A histidine sits beside a phenylalanine in a loop of the target, a copper-binding protein from a Gemmatimonadota bacterium, and a 90-residue helical minibinder is modelled against it. All structures and outcomes here are computed predictions, with no experiment behind them.

Target sequence: MIVWLFLLLGFGRVPQTHTVEIRGMEFHPAALTAAVGDTVVWINRDIVPHTATAKGSAGWDTGSLVASQSGRYVVRHNGVLHYACTFHPTMHGTLTVR

Starting binder: SEEDRRFLERKFREAEAMERALERKRRRVRRAGGSPRTRELLKKVENLLFKVSMFKAGLRQQMQLEEPDLEAAEQYHRKLRQHVEAVLAA

Predicted complex (target, then binder):
């Protein structure tokens, strides 16, 4: 009952959108903090394809983002998730969800 | 512009040079045998050949654009070169 009332009255946090740029074979920022319900957008600013991929059941995969393409993930799970580009495994990022 | 095209063509020739050096390294590593160290090095060489292949394709796409992103090409080239040099020295 009380949880439904908060949702109906809009007392909860407004979902935010976070942008991560991919350039120079790096994620910018490499470490990001978000909340469940936020959206993360990766924008590829390199001239080669990249992915942002977190393995596992709580993870995600943007798929291949060609130059100038972007991919989205709506955050669903609390915790710390490490992700990488599958084409460039030394490219690492961290999403911390609180 | 013609200056932009010459820049991208230079980067493409540099990518081809990196590719040839990696191909020579691959042959040397293959001759050295199948130790765990040489198998790991071979994987690194092959991954870099794939990355050089992607860079070459990206440069060709930039050559078709009215406003190519020369800074992005330079940034990727710099990082790729660092990785290639490390593997060639190993």
């Amino acid at each position: 009952m009380i949880v439904w009332l908060f949702l109906l009255l809009g007392f909860g946090r407004v979902p935010q959108t976070h942008t991560v740029e991919i350039r120079g074979m790096e994620f910018h920022p490499a470490a990001l903090t978000a909340a469940v319900g936020d959206t993360v957008v990766w924008i590829n600013r390199d001239i080669v394809p990249h992915t942002a991929t977190a393995k596992g059941s709580a993870g995600w995969d943007t798929g291949s983002l060609v130059a100038s393409q972007s991919g989205r993930y709506v955050v669903r799970h609390n915790g710390v998730l490490h992700y990488a580009c599958t084409f460039h495994p030394t490219m690492h990022g961290t999403l911390t969800v609180r | 512009s013609e200056e932009d095209r010459r820049f991208l063509e230079r980067k493409f020739r540099e990518a081809e040079a990196m590719e040839r050096a990696l191909e020579r390294k691959r042959r040397r590593v293959r001759r050295a045998g199948g130790s765990p160290r040489t198998r790991e090095l071979l994987k690194k060489v092959e991954n870099l050949l794939f990355k050089v292949s992607m860079f070459k394709a990206g440069l060709r796409q930039q050559m078709q654009l009215e406003e190519p992103d020369l800074e992005a090409a330079e940034q990727y080239h710099r990082k790729l070169r660092q990785h290639v040099e490390a593997v060639l020295a190993a």

At the start, the binder's helix 2 lays K51 against target H88, M54 against target V48 and F87, and F55, L59 and Q62 around target I47. From helix 3, Y76 touches target M25, V48 and H88 and hydrogen-bonds to that histidine, while K79 rests on target M25 and forms a salt bridge with target E26. Every swap is made in the binder, on the best design so far.

What does S53P do in helix 2?

Prediction: The modelled interface is about as good as before, and the starting design stays. Neither serine nor proline makes lasting contact with the target here. Binder M54 gains contact with target P49, and binder Q75 with target R23, without a net benefit.

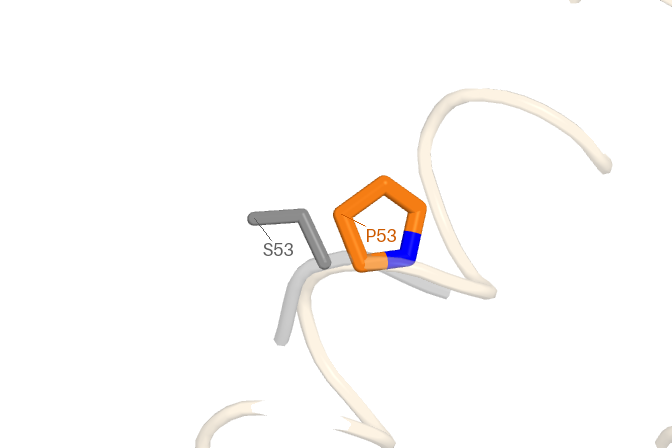
S53P, with the old side chain gray and the new one orange; target residues, blue in close-ups, are too distant to be drawn here. Each close-up shows one of several predicted models, with close polar atoms joined by dashes; a bond that most other predictions lack is treated as absent in the text.

How do F50M, K51L and A72T fare together?

Prediction: The modelled interface improves, and all three swaps carry forward. In helix 2, M50 settles against target F87, which the phenylalanine only grazed, and L51 reaches target F87 as well as H88. In helix 3, T72 meets target D46, where alanine only brushed target R45 and I47. Binder N47 also gains a hydrogen bond to the target's F87 backbone. Closer coverage of these loops may explain the gain, but no single swap can be credited.

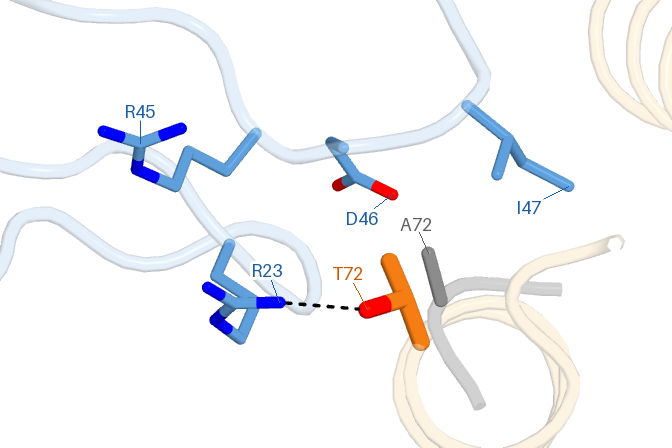
A72T beside target R23, R45, D46 and I47.

What follows from Y76F in helix 3?

Prediction: This design is far less likely to bind, by the model. Tyrosine lies among target M25, V48 and H88, whereas the phenylalanine version cannot be placed reliably. Only a hydroxyl is removed, which suggests that its hydrogen bond to target H88 matters greatly.

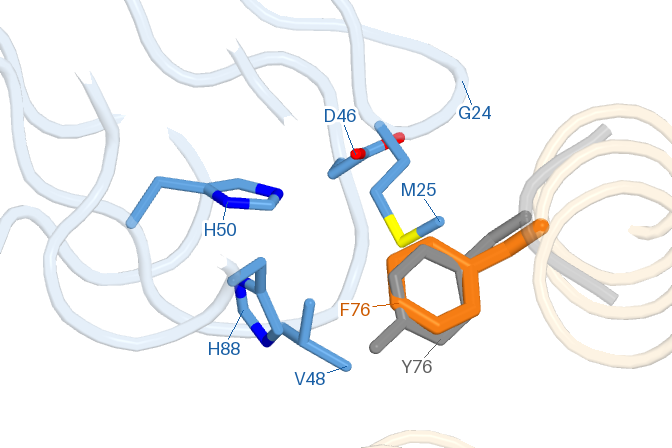
Y76F with nearby target residues, including M25, V48 and H88.

What happens with M54R and L59F in helix 2?

Prediction: The modelled interface deteriorates sharply. Binder M54 had covered target V48, P49 and F87, and binder L59 had touched target I47; now no dependable arrangement emerges. Arginine may put charge on a nonpolar patch, or phenylalanine may be too bulky.

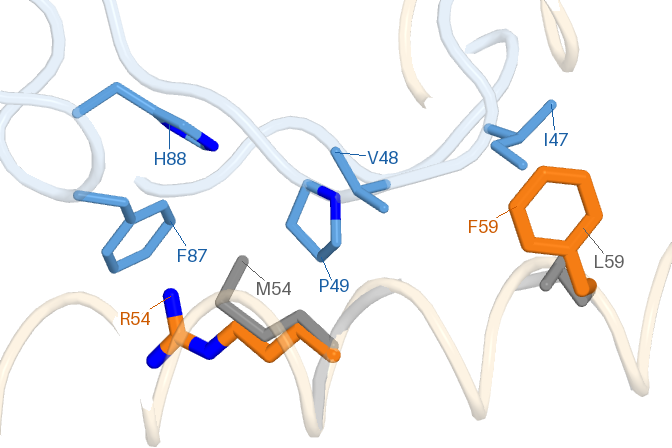
M54R and L59F laid onto the earlier pose, near target I47, V48, P49, F87 and H88.

Where do L51F, Y76L and L80A lead?

Prediction: By the model, binding becomes much less likely. Previously L51 met target F87 and H88, Y76 hydrogen-bonded to target H88, and L80 skimmed target M25. The new contacts are uncertain. Leucine cannot supply the tyrosine's hydrogen bond, a plausible cause, though the other swaps may contribute.

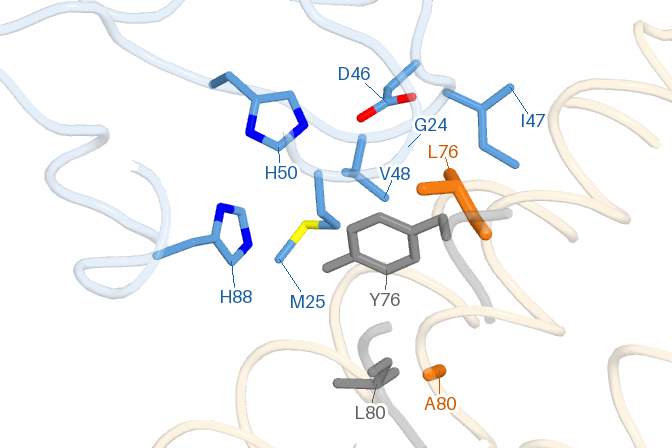
Y76L and L80A near target M25, V48 and H88.

What about L51F with Q61K and L80T?

Prediction: There is a large deterioration in the modelled interface, with no clear placement on the target. Q61 in helix 2 and L80 in helix 3 had only glancing contact with target I47 and M25, respectively. A ring at binder position 51 might crowd target F87 and H88, but the swaps are not separated.

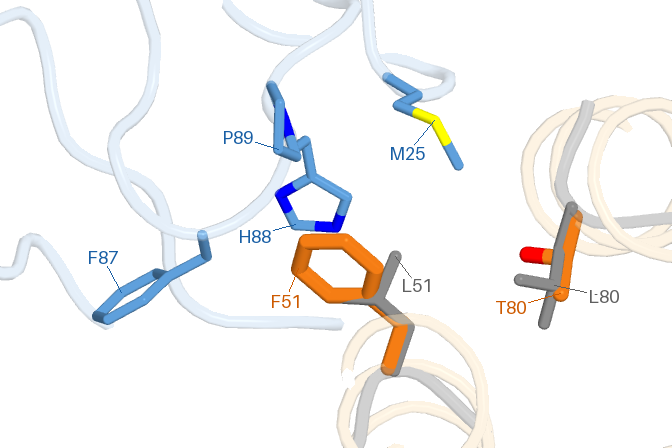
L51F and L80T overlaid on the earlier pose, with target M25, F87, H88 and P89.

How does the binder respond to L59P?

Prediction: It is far less likely to bind, by the model. Leucine rested on target I47, and the proline design has no well-defined position. Proline lacks the backbone NH that a helix uses for hydrogen bonding, so it may distort this part of helix 2.

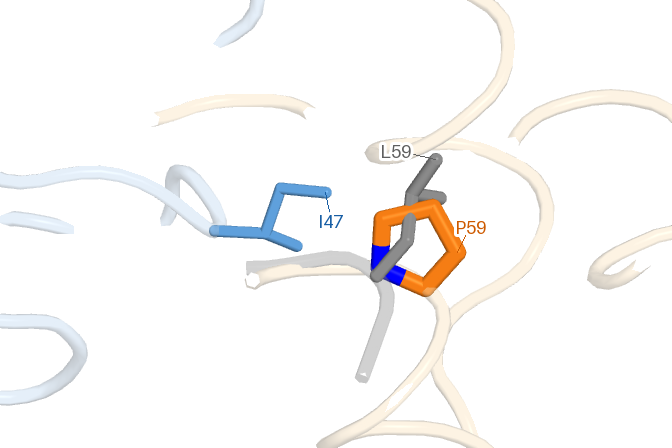
L59P superimposed on the earlier pose, beside target I47.

What comes of M50F, M54I and Y76E?

Prediction: The modelled interface deteriorates greatly. F50 still touches target F87, but I54 keeps only target P49, giving up target V48 and F87. E76 leaves target M25 and H88 and hydrogen-bonds to the backbone of target I47 and V48, bringing its negative charge near target D46. Binder N47 also loses its bond to the target's F87 backbone. Repulsion and lost packing probably outweigh the new bonds.

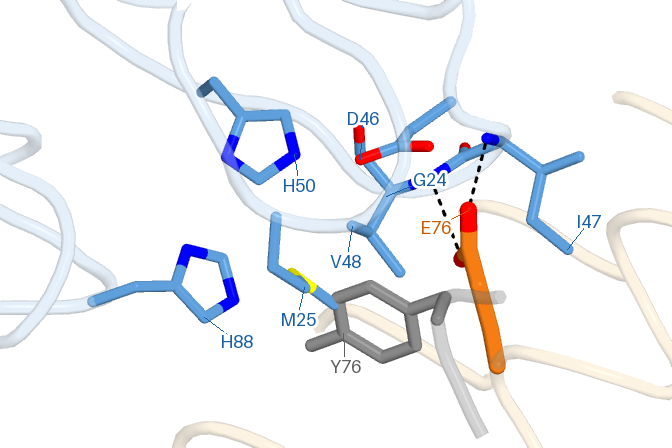
Y76E among target M25, D46, I47, V48 and H88.

How does a design with D69Y, Y76W and K79N compare?

Prediction: The model makes it much less likely to bind and cannot position it with confidence. D69, in a binder loop, had paired with target R23, and K79 with target E26. Neutral replacements cannot form those salt bridges, and tryptophan may fit poorly where tyrosine met target H88.

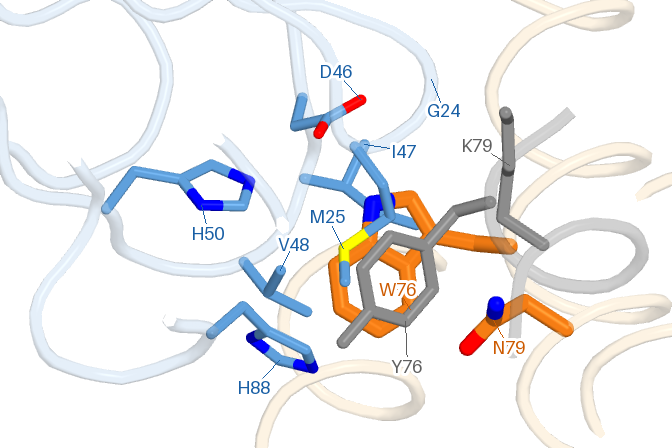
Y76W and K79N near target M25, V48 and H88.

What does K79G do by itself?

Prediction: The modelled interface deteriorates steeply. Lysine offered a long nonpolar stem to target M25 and a positive tip to target E26; with glycine, no trustworthy complex appears. Both contacts probably count, and glycine may also loosen helix 3.

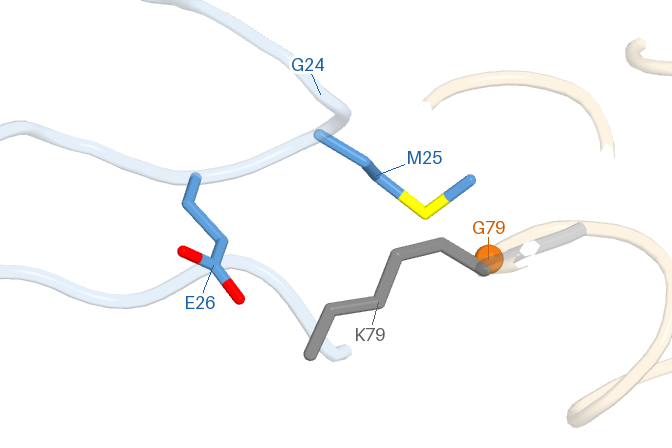
K79G laid onto the earlier pose, with target G24, M25 and E26.

What results from Y76I, K79E and L80F, all in helix 3?

Prediction: Binding is far less likely, by the model, and the new contacts cannot be read reliably. Isoleucine cannot hydrogen-bond to target H88 as tyrosine did, glutamate may repel target E26, and phenylalanine adds bulk where leucine grazed target M25. Their separate shares are unknown.

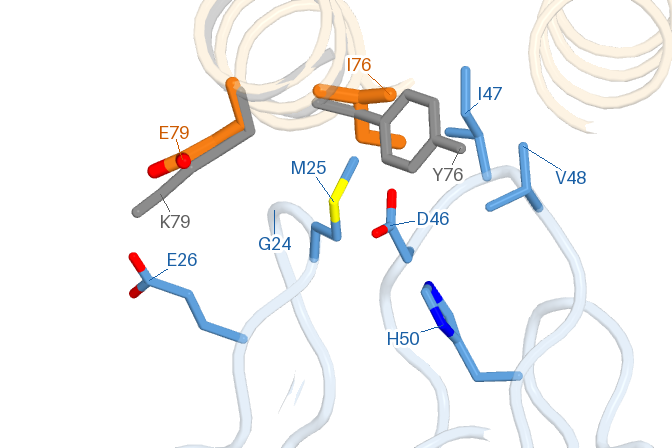
Y76I and K79E overlaid on the earlier pose, near target M25, E26 and V48.

What is the effect of L59W?

Prediction: A severe deterioration of the modelled interface follows. Leucine's contact with target I47 gives way to an uncertain placement of the whole binder. Tryptophan may be too large. Taken with the proline and phenylalanine designs, this suggests that the position suits a medium-sized, helix-friendly residue.

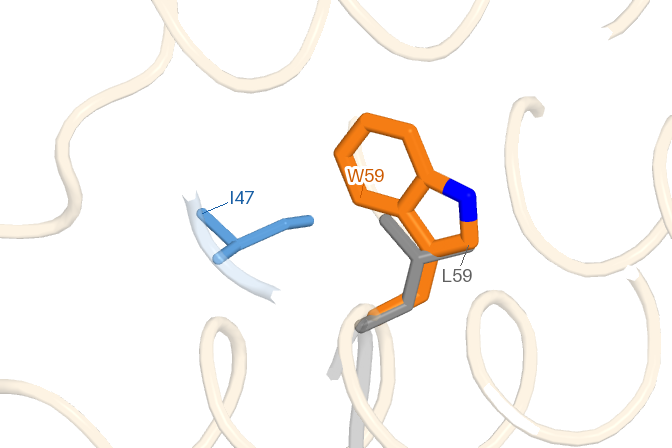
L59W superimposed on the earlier pose, next to target I47.

How do L51A, L59M and Y76L play out?

Prediction: This design is much less likely to bind, by the model, which finds no convincing fit. Alanine has less reach toward target F87 and H88, and L76 lacks the hydroxyl that bonded to target H88. Those losses could suffice, so methionine's suitability beside target I47 remains open.

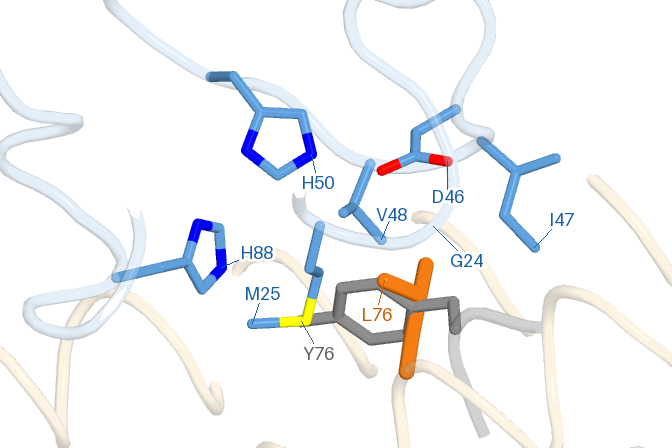
Y76L with target M25, D46, I47, V48 and H88.

What do M50F and G58A bring to helix 2?

Prediction: The design is more likely to bind, by the model, and becomes the best design so far. F50 restores the starting residue and, like methionine, lies against target F87. A58 presses on target I47, which glycine hardly reached. Its methyl group may fill a gap and steady the helix, although neither swap is tested alone. The gain comes despite binder K79 losing its packing against target E26, and binder H83 its hydrogen bond to target T90.

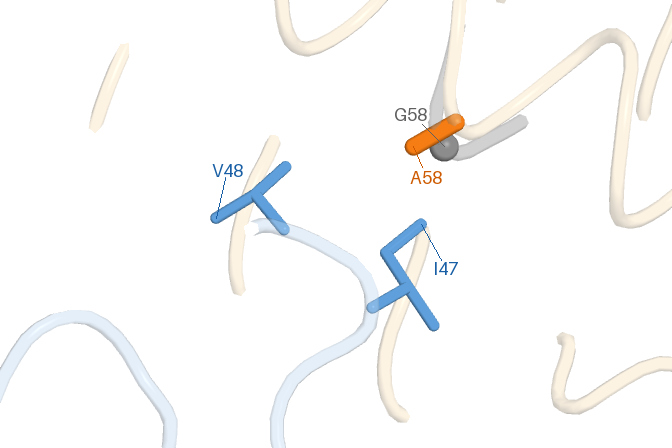
G58A beside target I47 and V48.

What changes with L51Q?

Prediction: The modelled interface improves, and the swap is kept. Leucine leaned on target F87 and H88. Glutamine stays against the histidine and hydrogen-bonds to the target's F87 backbone, while binder M54 loses touch with target V48. The amide probably helps by satisfying an exposed backbone group in the loop, which leucine's side chain cannot do.

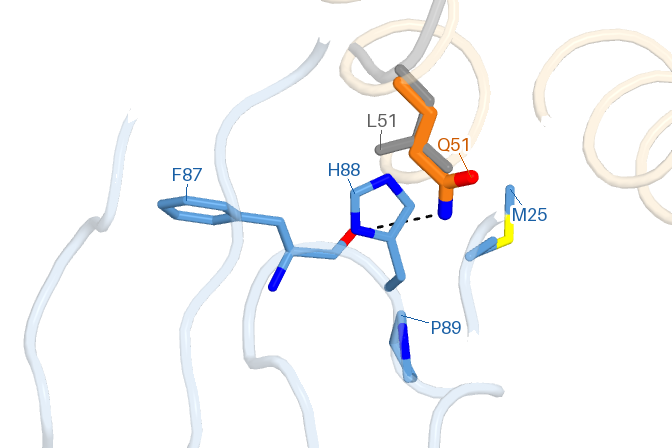
L51Q with target M25, F87, H88 and P89.

And if Q51S is paired with Y76V?

Prediction: The modelled interface deteriorates heavily. S51 keeps the bond to the target's F87 backbone, but neither new residue reaches target H88, and V76 retains only target M25. Binder N47 loses its backbone bond, and binder D69 and T72 lose their links to target R23. The shorter side chains seem unable to enclose the histidine.

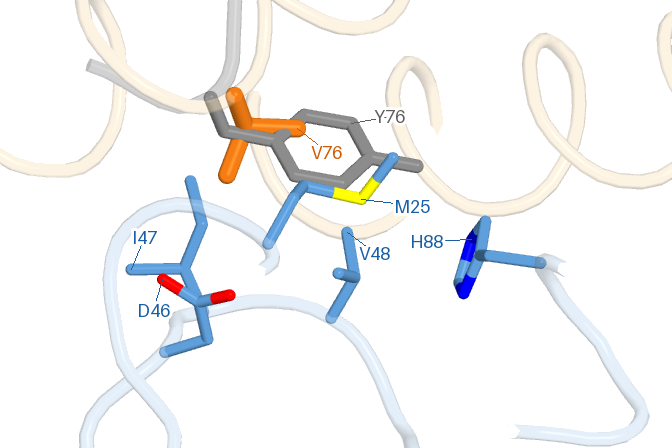
Y76V near target M25, D46, I47, V48 and H88.

The best design overall is the one produced by L51Q. It differs from the start by K51Q, G58A and A72T, and is far more likely to bind, by the model, with a confidently predicted interface.

Final binder: SEEDRRFLERKFREAEAMERALERKRRRVRRAGGSPRTRELLKKVENLLFQVSMFKAALRQQMQLEEPDLETAEQYHRKLRQHVEAVLAA

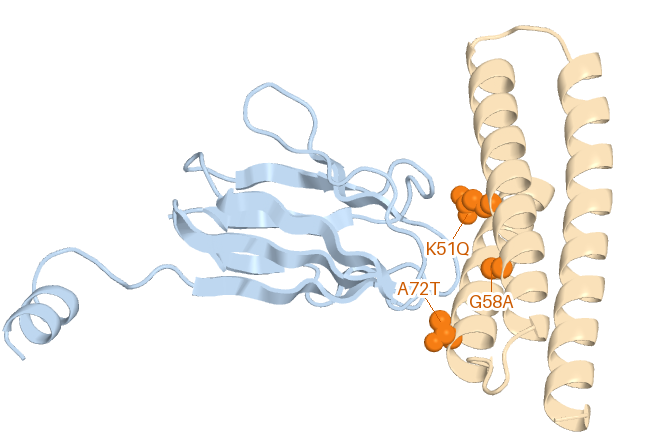
The final complex, with the target pale blue, the binder pale orange and side chains that differ from the start as orange spheres.

The predictions favor a binder that surrounds target H88 with both packing and hydrogen bonds. Tyrosine at binder position 76 is the clearest preference: every design that replaces it fares far worse, even when only the hydroxyl goes. Glutamine at 51 touches the same histidine and, like binder N47, bonds to the target's F87 backbone.

The neighboring nonpolar surface is best matched, in these models, by binder F50 and M54 over target F87, with M54 also on target P49, and by binder F55, a small A58 and Q62 around target I47. At the edges, the favored design pairs binder K79 with target E26, binder D69 and T72 with target R23, and binder H83, hydrogen-bonded once again, with target T90.

The predictions argue against proline or tryptophan at binder position 59 and glycine at 79. More tentatively, since these swaps come only in combinations, they disfavor an aromatic ring at 51, arginine at 54, and acidic side chains facing target D46 or E26.